A tryptophan projects from a long helix of the target, an ArsR family transcriptional regulator from Micromonospora, amid leucines and charged side chains. A helical minibinder of 93 residues was modelled against this surface and altered one substitution at a time. All structures here were computed rather than measured, so every effect on binding is a prediction.

Target sequence: MPDLDLAFAALGDPVRRALVTRLAHGDATVGELAEPFDLTPQAISHHVGVLRRCGLVEQRREGTRRPCRLRADQLALIGTWIDEQRRAWNDRLDALDAHLTDEKGGR

Starting binder sequence: HDVTQHELIKRVSEKNLAPAVTILDEAVVFFMDLRKEYDERIKRIKDTKNDDDLSDEEKEEKLKEILKEVRGMKKKLKDFHEKSQKKMKELLQ

Modelled complex:
Amino acid sequence: MPDLDLAFAALGDPVRRALVTRLAHGDATVGELAEPFDLTPQAISHHVGVLRRCGLVEQRREGTRRPCRLRADQLALIGTWIDEQRRAWNDRLDALDAHLTDEKGGR
Amino acid sequence: HDVTQHELIKRVSEKNLAPAVTILDEAVVFFMDLRKEYDERIKRIKDTKNDDDLSDEEKEEKLKEILKEVRGMKKKLKDFHEKSQKKMKELLQ
């Protein structure tokens, strides 16, 4: 099971979100991923490494190629993260609302 | 009426990965922006409470404005959830 906090931290980077979006349209090698970003294959490989460590991307050898693939089975777990974030934010905002409402009473 | 985001993203992903990832990207951006808005309000609350040049009445007025903004953030969170649910359900038709 991927670490949801690690996956969220990984997706905070706009390059990594763009890589995930590109992989949603099909597998790609690091070289193919690098072309539209004006980044070196080494920089893209670092980002792919982060996505692999959090469990969102896998990479397999196919002859001389090593295509990256989005792990579709892991996307539902991001839905769990969204459900958890919504609940947590409702709680935070309700607490702040209550705090500000009580400030009228003097402190 | 409320199927979890887990279940909806699972079903959308089984049909087509691209829309599922778009929904994920939108959620990440939304919660990042919400955190920034929240942190800004926390700072303004602290600055207001610590401003010795403001009367108690002026502090109350400024805190009332921040309260309205917090309630607006609660509405944005509800609206985002409802729009996301609707979009995914339409993709599953």
């Amino acid at each position: 099971m991927p670490d949801l906090d690690l996956a969220f931290a990984a997706l905070g980077d706009p390059v990594r979100r763009a890589l995930v979006t590109r992989l949603a349209h099909g597998d790609a090698t690091v070289g193919e991923l690098a072309e539209p970003f004006d980044l070196t294959p080494q920089a893209i490989s670092h980002h792919v490494g982060v996505l692999r460590r959090c469990g969102l991307v896998e990479q397999r050898r196919e002859g001389t190629r090593r295509p990256c693939r989005l792990r579709a089975d892991q996307l539902a777990l991001i839905g769990t993260w969204i459900d958890e974030q919504r609940r947590a934010w409702n709680d935070r905002l309700d607490a702040l609302d209550a705090h500000l409402t009580d400030e009228k009473g003097g402190r | 009426h409320d199927v979890t985001q887990h279940e909806l993203i699972k079903r959308v992903s089984e049909k087509n990965l691209a829309p599922a990832v778009t929904i994920l990207d939108e959620a990440v951006v939304f919660f990042m922006d919400l955190r920034k808005e929240y942190d800004e309000r926390i700072k303004r609350i602290k600055d207001t409470k610590n401003d010795d040049d403001l009367s108690d009445e002026e502090k109350e007025e400024k805190l009332k404005e921040i309260l309205k903004e917090v309630r607006g953030m609660k509405k944005k969170l509800k609206d985002f959830h409802e729009k996301s649910q609707k979009k995914m359900k339409e993709l599953l038709q």

The binder's first helix lay near the target's Ala76 and Asp83. Its second ran from the target's Ala24 past that tryptophan, Trp89, to Leu100, and its third returned alongside the target's Asp97 and Leu93. This starting design served as the initial running best.

## Design 1: Q5M

Gln5, in the binder's first helix, rested against the target's Gly79, Ile82 and Asp83, and its backbone formed a hydrogen bond to Asp83. With Q5M, binding would probably be little changed, and the substitution was not kept. Methionine lost the packing against Asp83 but retained the rest. A backbone hydrogen bond does not need a particular side chain, which may explain the tolerance.

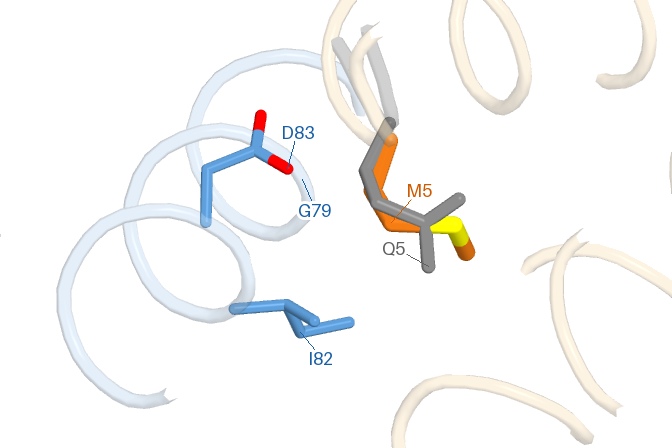
Q5M beside the target's Gly79, Ile82 and Asp83, with the old side chain gray, the new one orange and target residues blue. Dashes in these pictures mark polar contacts in a single prediction; the discussion ignores those that don't recur across predictions.

## Design 2: K64Q

K64Q removed a positive charge from the binder's third helix, where Lys64 touched the target's Lys104. The variant was predicted to perform on par with the running best and was set aside. Glutamine made no lasting contact with the target, suggesting that this peripheral encounter between lysines mattered little.

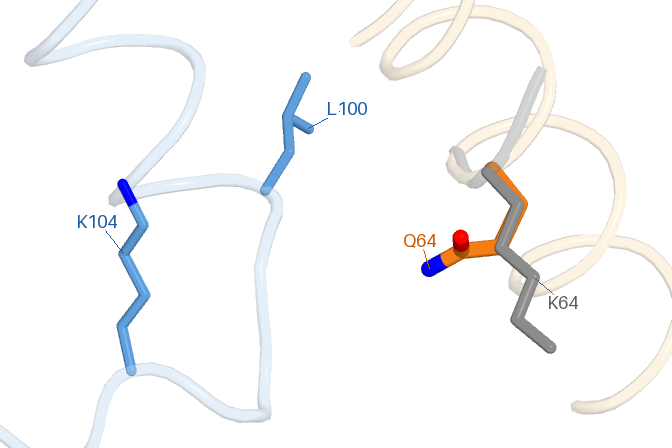
K64Q with the target's Leu100 and Lys104.

## Design 3: K74F

Lys74, also in the binder's third helix, lay against the target's Leu93 and formed salt bridges with Asp94 and Asp97. Following K74F, the binder was expected to bind about as strongly as before, so lysine stayed. The ring packed against Leu93 and Asp94, while the binder's Tyr38 and Val70 lost touch with Leu93 and Asp97, respectively. Exposed salt bridges compete with water, and these may have contributed little overall.

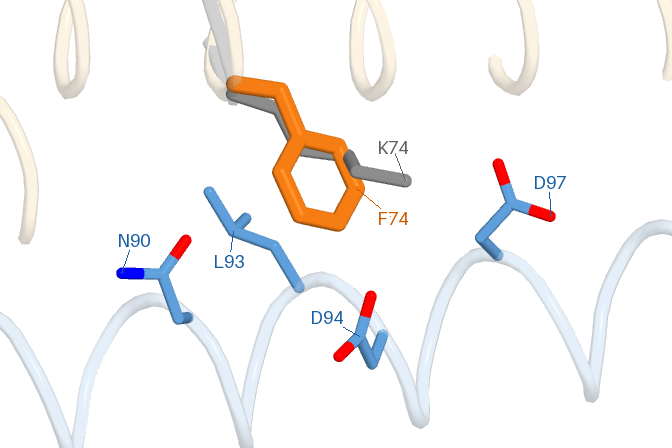
K74F with the target's Asn90, Leu93, Asp94 and Asp97.

## Design 4: R35Q

The binder was next altered by R35Q in its second helix, where Arg35 leaned on the target's Trp89 close to the like charge of Arg92. Its predicted grip stayed much as it was, and arginine was retained. Glutamine still met Trp89 and formed a hydrogen bond with Arg92. Replacing a repulsion with a hydrogen bond looks attractive, but water may already have screened these charges.

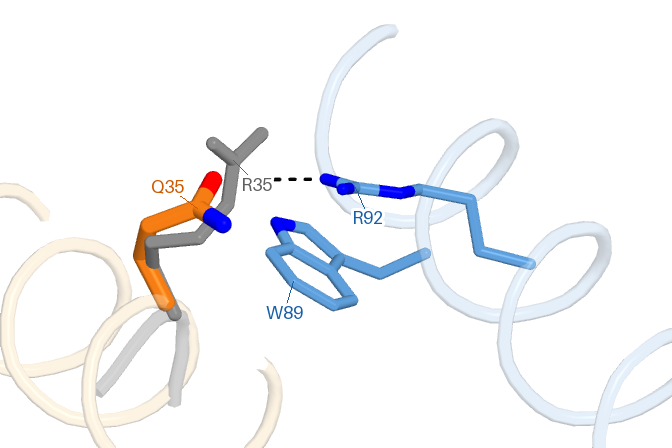
R35Q with the target's Trp89 and Arg92.

## Design 5: I45V

Farther along the binder's second helix, Ile45 touched the target's Leu96 and Leu100. In the I45V variant, the modelled interaction was essentially preserved, and the running best stood. Valine, shorter by one carbon, reached only Leu100. The loss was perhaps cheap because other binder residues still covered Leu96.

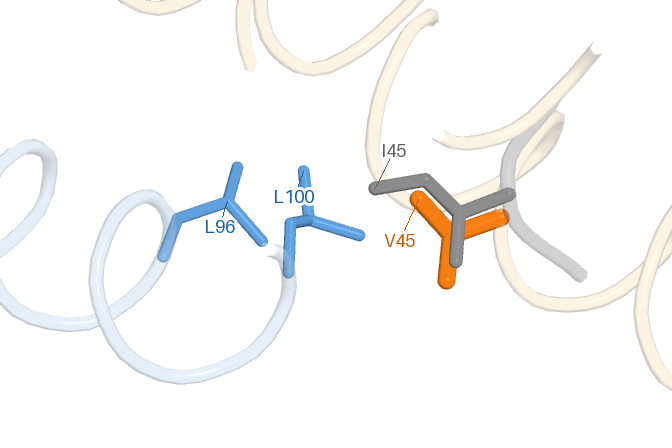
I45V with the target's Leu96 and Leu100.

## Design 6: I9A

Ile9, in the binder's first helix, packed against the target's Leu75. Following I9A, the complex was computed to be about equally stable, and the substitution was dropped. Alanine only grazed the target's Ala76, and the binder's Gln5 lost its hold on Ile82 and Asp83. However, the binder's Val12, Leu17 and Leu24 gained contacts with the target's Ala72, Leu75 and Trp81, respectively, so repacking may have compensated.

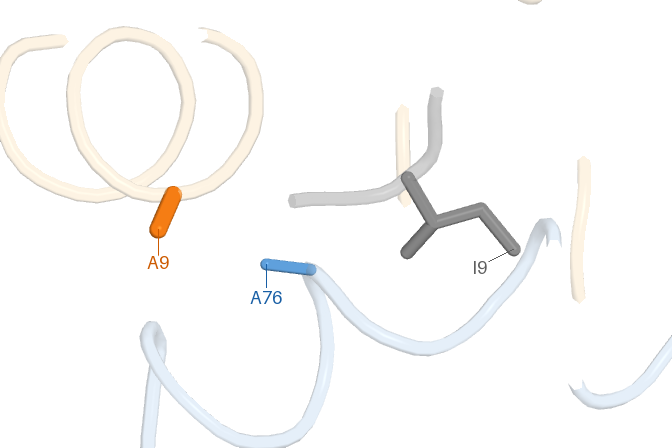
I9A near the target's Ala76, with the old binder superimposed on the new pose.

## Design 7: A18P

Ala18, near the start of the binder's second helix, touched the target's His25. With A18P, binding would probably be improved, and this design became the running best. Proline contacted the target's Ala24 as well as His25, and the binder's distant Arg35 no longer sat close to Arg92. Proline often suits the first turn of a helix, where its missing amide hydrogen is not needed for helical bonding. It may have stiffened this end while adding nonpolar contact.

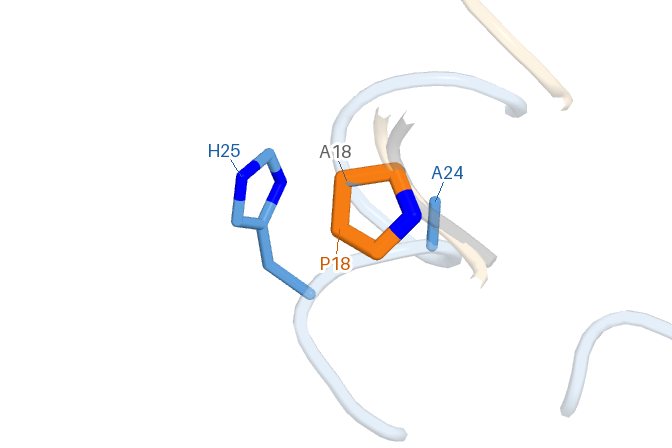
A18P with the target's Ala24 and His25.

## Design 8: H6P

His6, near the start of the binder's first helix, packed against the target's Ala76 and formed hydrogen bonds with that residue's backbone and with Thr80. Its own backbone bonded to Asp83. The H6P variant was predicted to perform worse than the running best and was discarded.

Proline touched the target's Gly79 and Thr80 but made none of those hydrogen bonds. Elsewhere, the binder's Gln5 lost contact with Ile82, its His81 lost a hydrogen bond to Arg86, and its Phe31 shifted from Trp81 to Ile82. The likely cost was the polar anchoring at position 6, since proline can donate a hydrogen bond from neither side chain nor backbone.

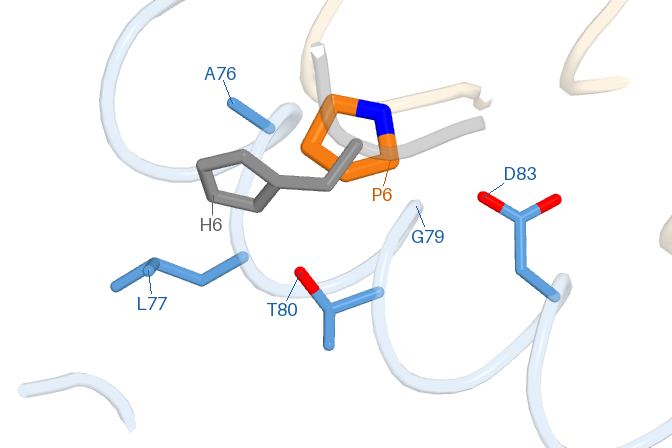
H6P with the target's Ala76, Leu77, Gly79, Thr80 and Asp83.

## Design 9: V70L

Val70, in the binder's third helix, sat against the target's Leu96 and Asp97. Following V70L, predicted binding was about as strong as before, and valine remained. Leucine touched only Leu96, and the binder's Lys49, Arg71 and Lys74 lost packing against Glu103, Asp97 and Leu93, respectively. The extra bulk seemed to be accommodated without filling any useful space.

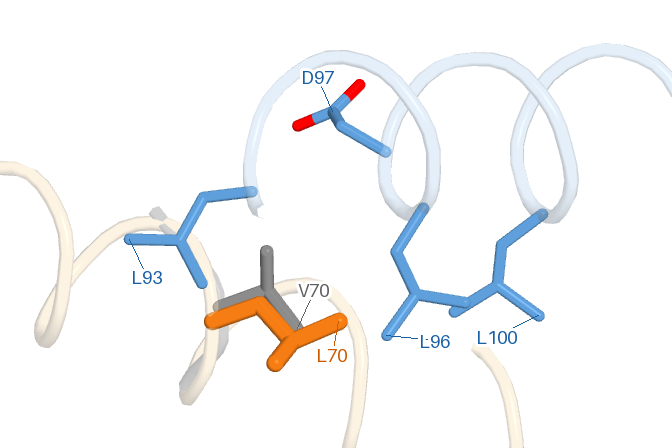
V70L with the target's Leu93, Leu96, Asp97 and Leu100.

## Design 10: L17I

L17I altered the start of the binder's second helix, where Leu17 contacted the target's Ala24, Leu70 and Ala72. The computed grip was largely unchanged, so the substitution was not adopted. Isoleucine kept both alanine contacts but lost Leu70, while the binder's Val21 gained the target's Leu75. One nonpolar contact may simply have replaced another.

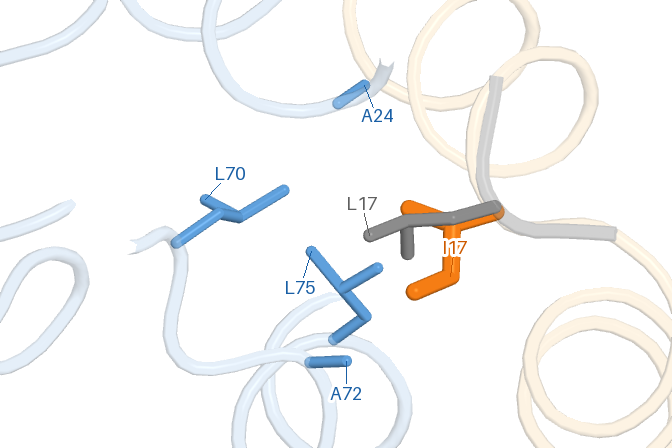
L17I with the target's Ala24, Leu70, Ala72 and Leu75.

## Design 11: D25L

Asp25, in the binder's second helix, formed a salt bridge with the target's Arg17. In the D25L variant, the predicted interaction was strengthened, and this design, which also carried A18P, became the running best.

Leucine packed against the target's Leu11, Arg17 and Val20. The binder's Phe31 gained contact with Ile82, while its Leu17, Val21 and Val28 lost contact with the target's Leu70, Thr21 and Arg17, respectively. The surroundings were largely nonpolar, and arginine itself offers a hydrocarbon stem to pack against. Covering this patch with leucine probably paid more than holding a carboxylate there, partly stripped of water.

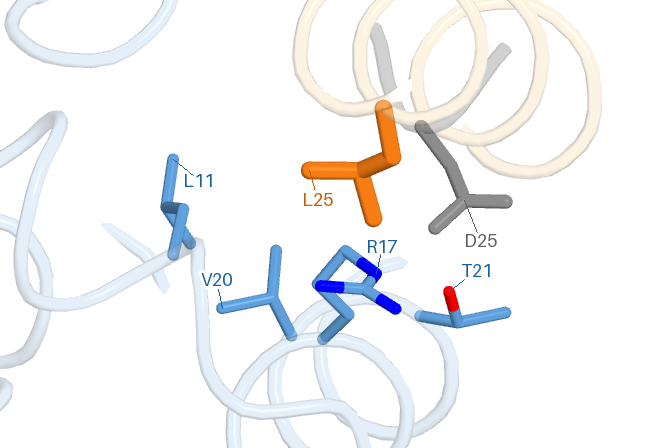
D25L with the target's Leu11, Arg17, Val20 and Thr21.

## Design 12: R35E

R35E reversed the charge of the binder's Arg35, which now contacted only the target's Trp89. The resulting complex was predicted to be about equally stable, and the running best was kept. Glutamate also lay against Trp89 and made no salt bridge to Arg92. Positive, neutral and negative side chains had fared alike here, suggesting that charge was unimportant.

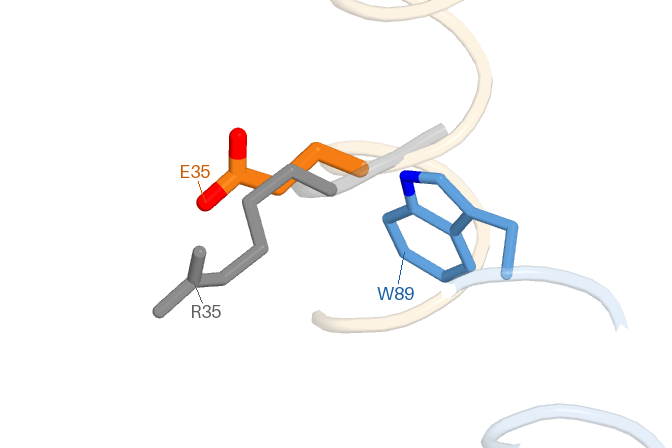
R35E with the target's Trp89.

## Design 13: Q5M

Q5M was applied to the updated binder, whose Gln5 still met the target's Gly79, Ile82 and Asp83. Binding would probably be much the same, and glutamine stayed. Methionine retained all those contacts, including the backbone hydrogen bond. The binder's Phe31 moved from Ile82 to Trp81, and its Arg35 again approached Arg92. As before, the glutamine amide appeared dispensable.

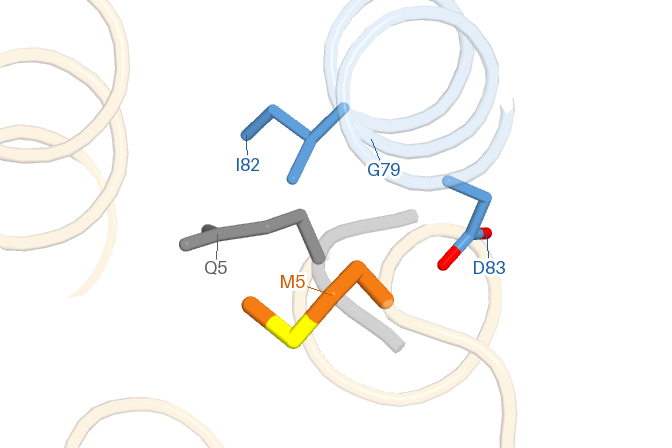
Q5M in the updated binder, with the target's Gly79, Ile82 and Asp83.

## Design 14: K74H

K74H replaced the binder lysine that touched the target's Leu93 and paired with Asp94 and Asp97. The variant was expected to perform on par with the running best and was not carried forward. Histidine kept Leu93 and exchanged the salt bridges for a hydrogen bond to Asn90. The binder's Tyr38 and Val70 lost the same contacts as with K74F, and its Phe31 moved from Ile82 to Trp81. Contact with Leu93, shared by every side chain tried here, may have sufficed.

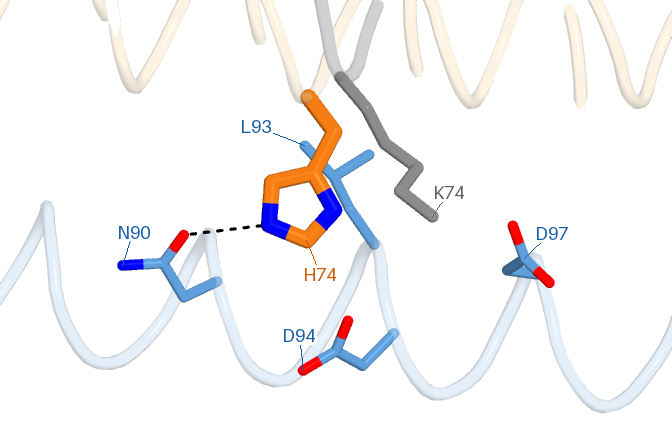
K74H with the target's Asn90, Leu93, Asp94 and Asp97.

## Design 15: F31M

Phe31, midway along the binder's second helix, packed among the target's Ile82, Gln85, Arg86 and Trp89. Following F31M, modelled binding was about as strong as before, and phenylalanine was retained. Methionine kept Gln85 and Arg86 and reached Trp81, but lost Ile82 and Trp89. A flexible nonpolar chain could apparently stand in for the ring.

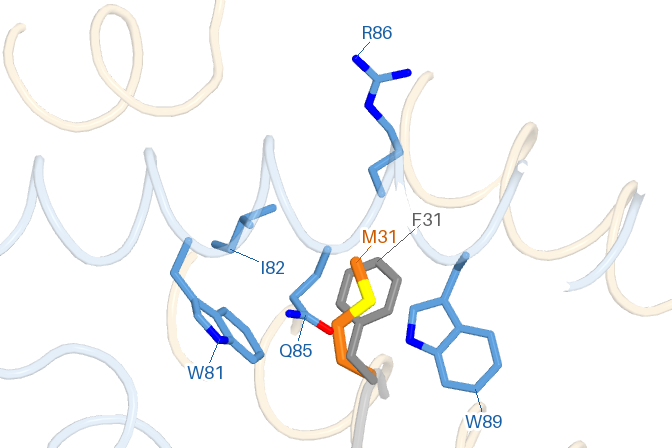
F31M with the target's Trp81, Ile82, Gln85, Arg86 and Trp89.

## Design 16: K64Q

The updated binder was altered by K64Q, at a lysine that now had no persistent target contact. Its predicted grip was about the same, and the substitution was not kept. Glutamine touched the target's Lys104 and formed a hydrogen bond with it. That bond, in a presumably mobile tail, may have been too exposed to matter.

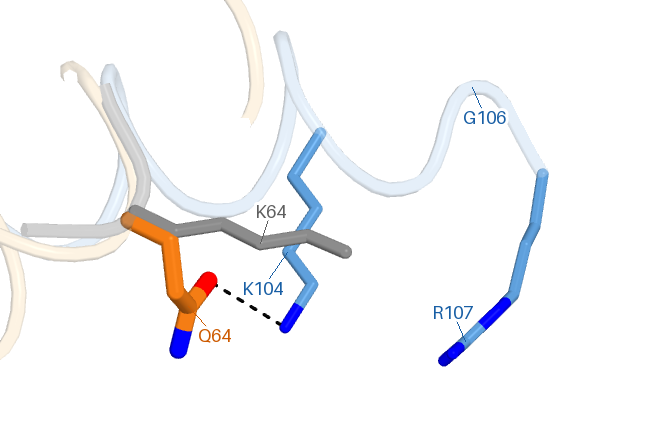
K64Q with the target's Lys104, Gly106 and Arg107.

## What the target wants

The best design carried A18P and D25L and was predicted to be far better than the start, with a confidently modelled interface.

Final binder sequence: HDVTQHELIKRVSEKNLPPAVTILLEAVVFFMDLRKEYDERIKRIKDTKNDDDLSDEEKEEKLKEILKEVRGMKKKLKDFHEKSQKKMKELLQ

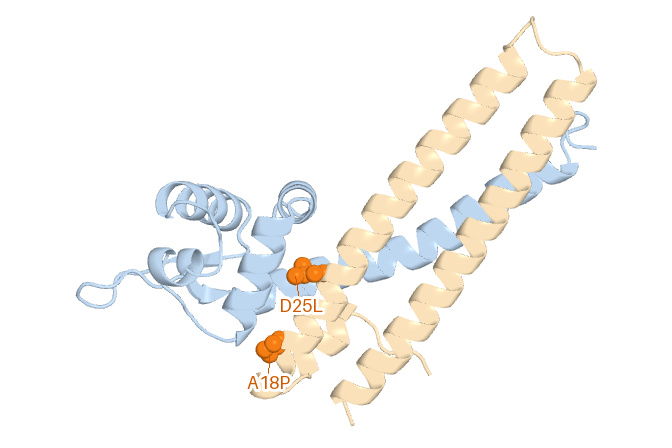
The final complex, with the target pale blue, the binder pale orange and side chains that differ from the start as orange spheres.

The predictions favored nonpolar contact early in the binder's second helix: proline at position 18 against the target's Ala24 and His25, and leucine rather than aspartate at 25 against Leu11, Arg17 and Val20. They also favored keeping the binder's His6, with its hydrogen bonds to Ala76, Thr80 and Asp83, and avoiding proline there.

Much of the remaining interface was nonpolar or aromatic. The binder's Leu24 and Val28 covered the target's Leu75, Ile78, Phe8 and Leu11. Its Phe31, Leu34, Tyr38 and Leu77 surrounded Trp89, while its Ile42, Ile45, Leu67 and Val70 covered Leu96 and Leu100. Most of these positions were never varied, so their importance was inferred from contacts alone, and conservative substitutions at 31, 45 and 70 were tolerated without predicted gain.

Binder positions 5, 9, 17, 35, 64 and 74 also accepted the alternatives tried, and adjusting charges or adding exposed hydrogen bonds brought no clear benefit. Overall, the predictions favored covering the target's nonpolar patches, even at the price of a salt bridge, while preserving the hydrogen bonds made at position 6.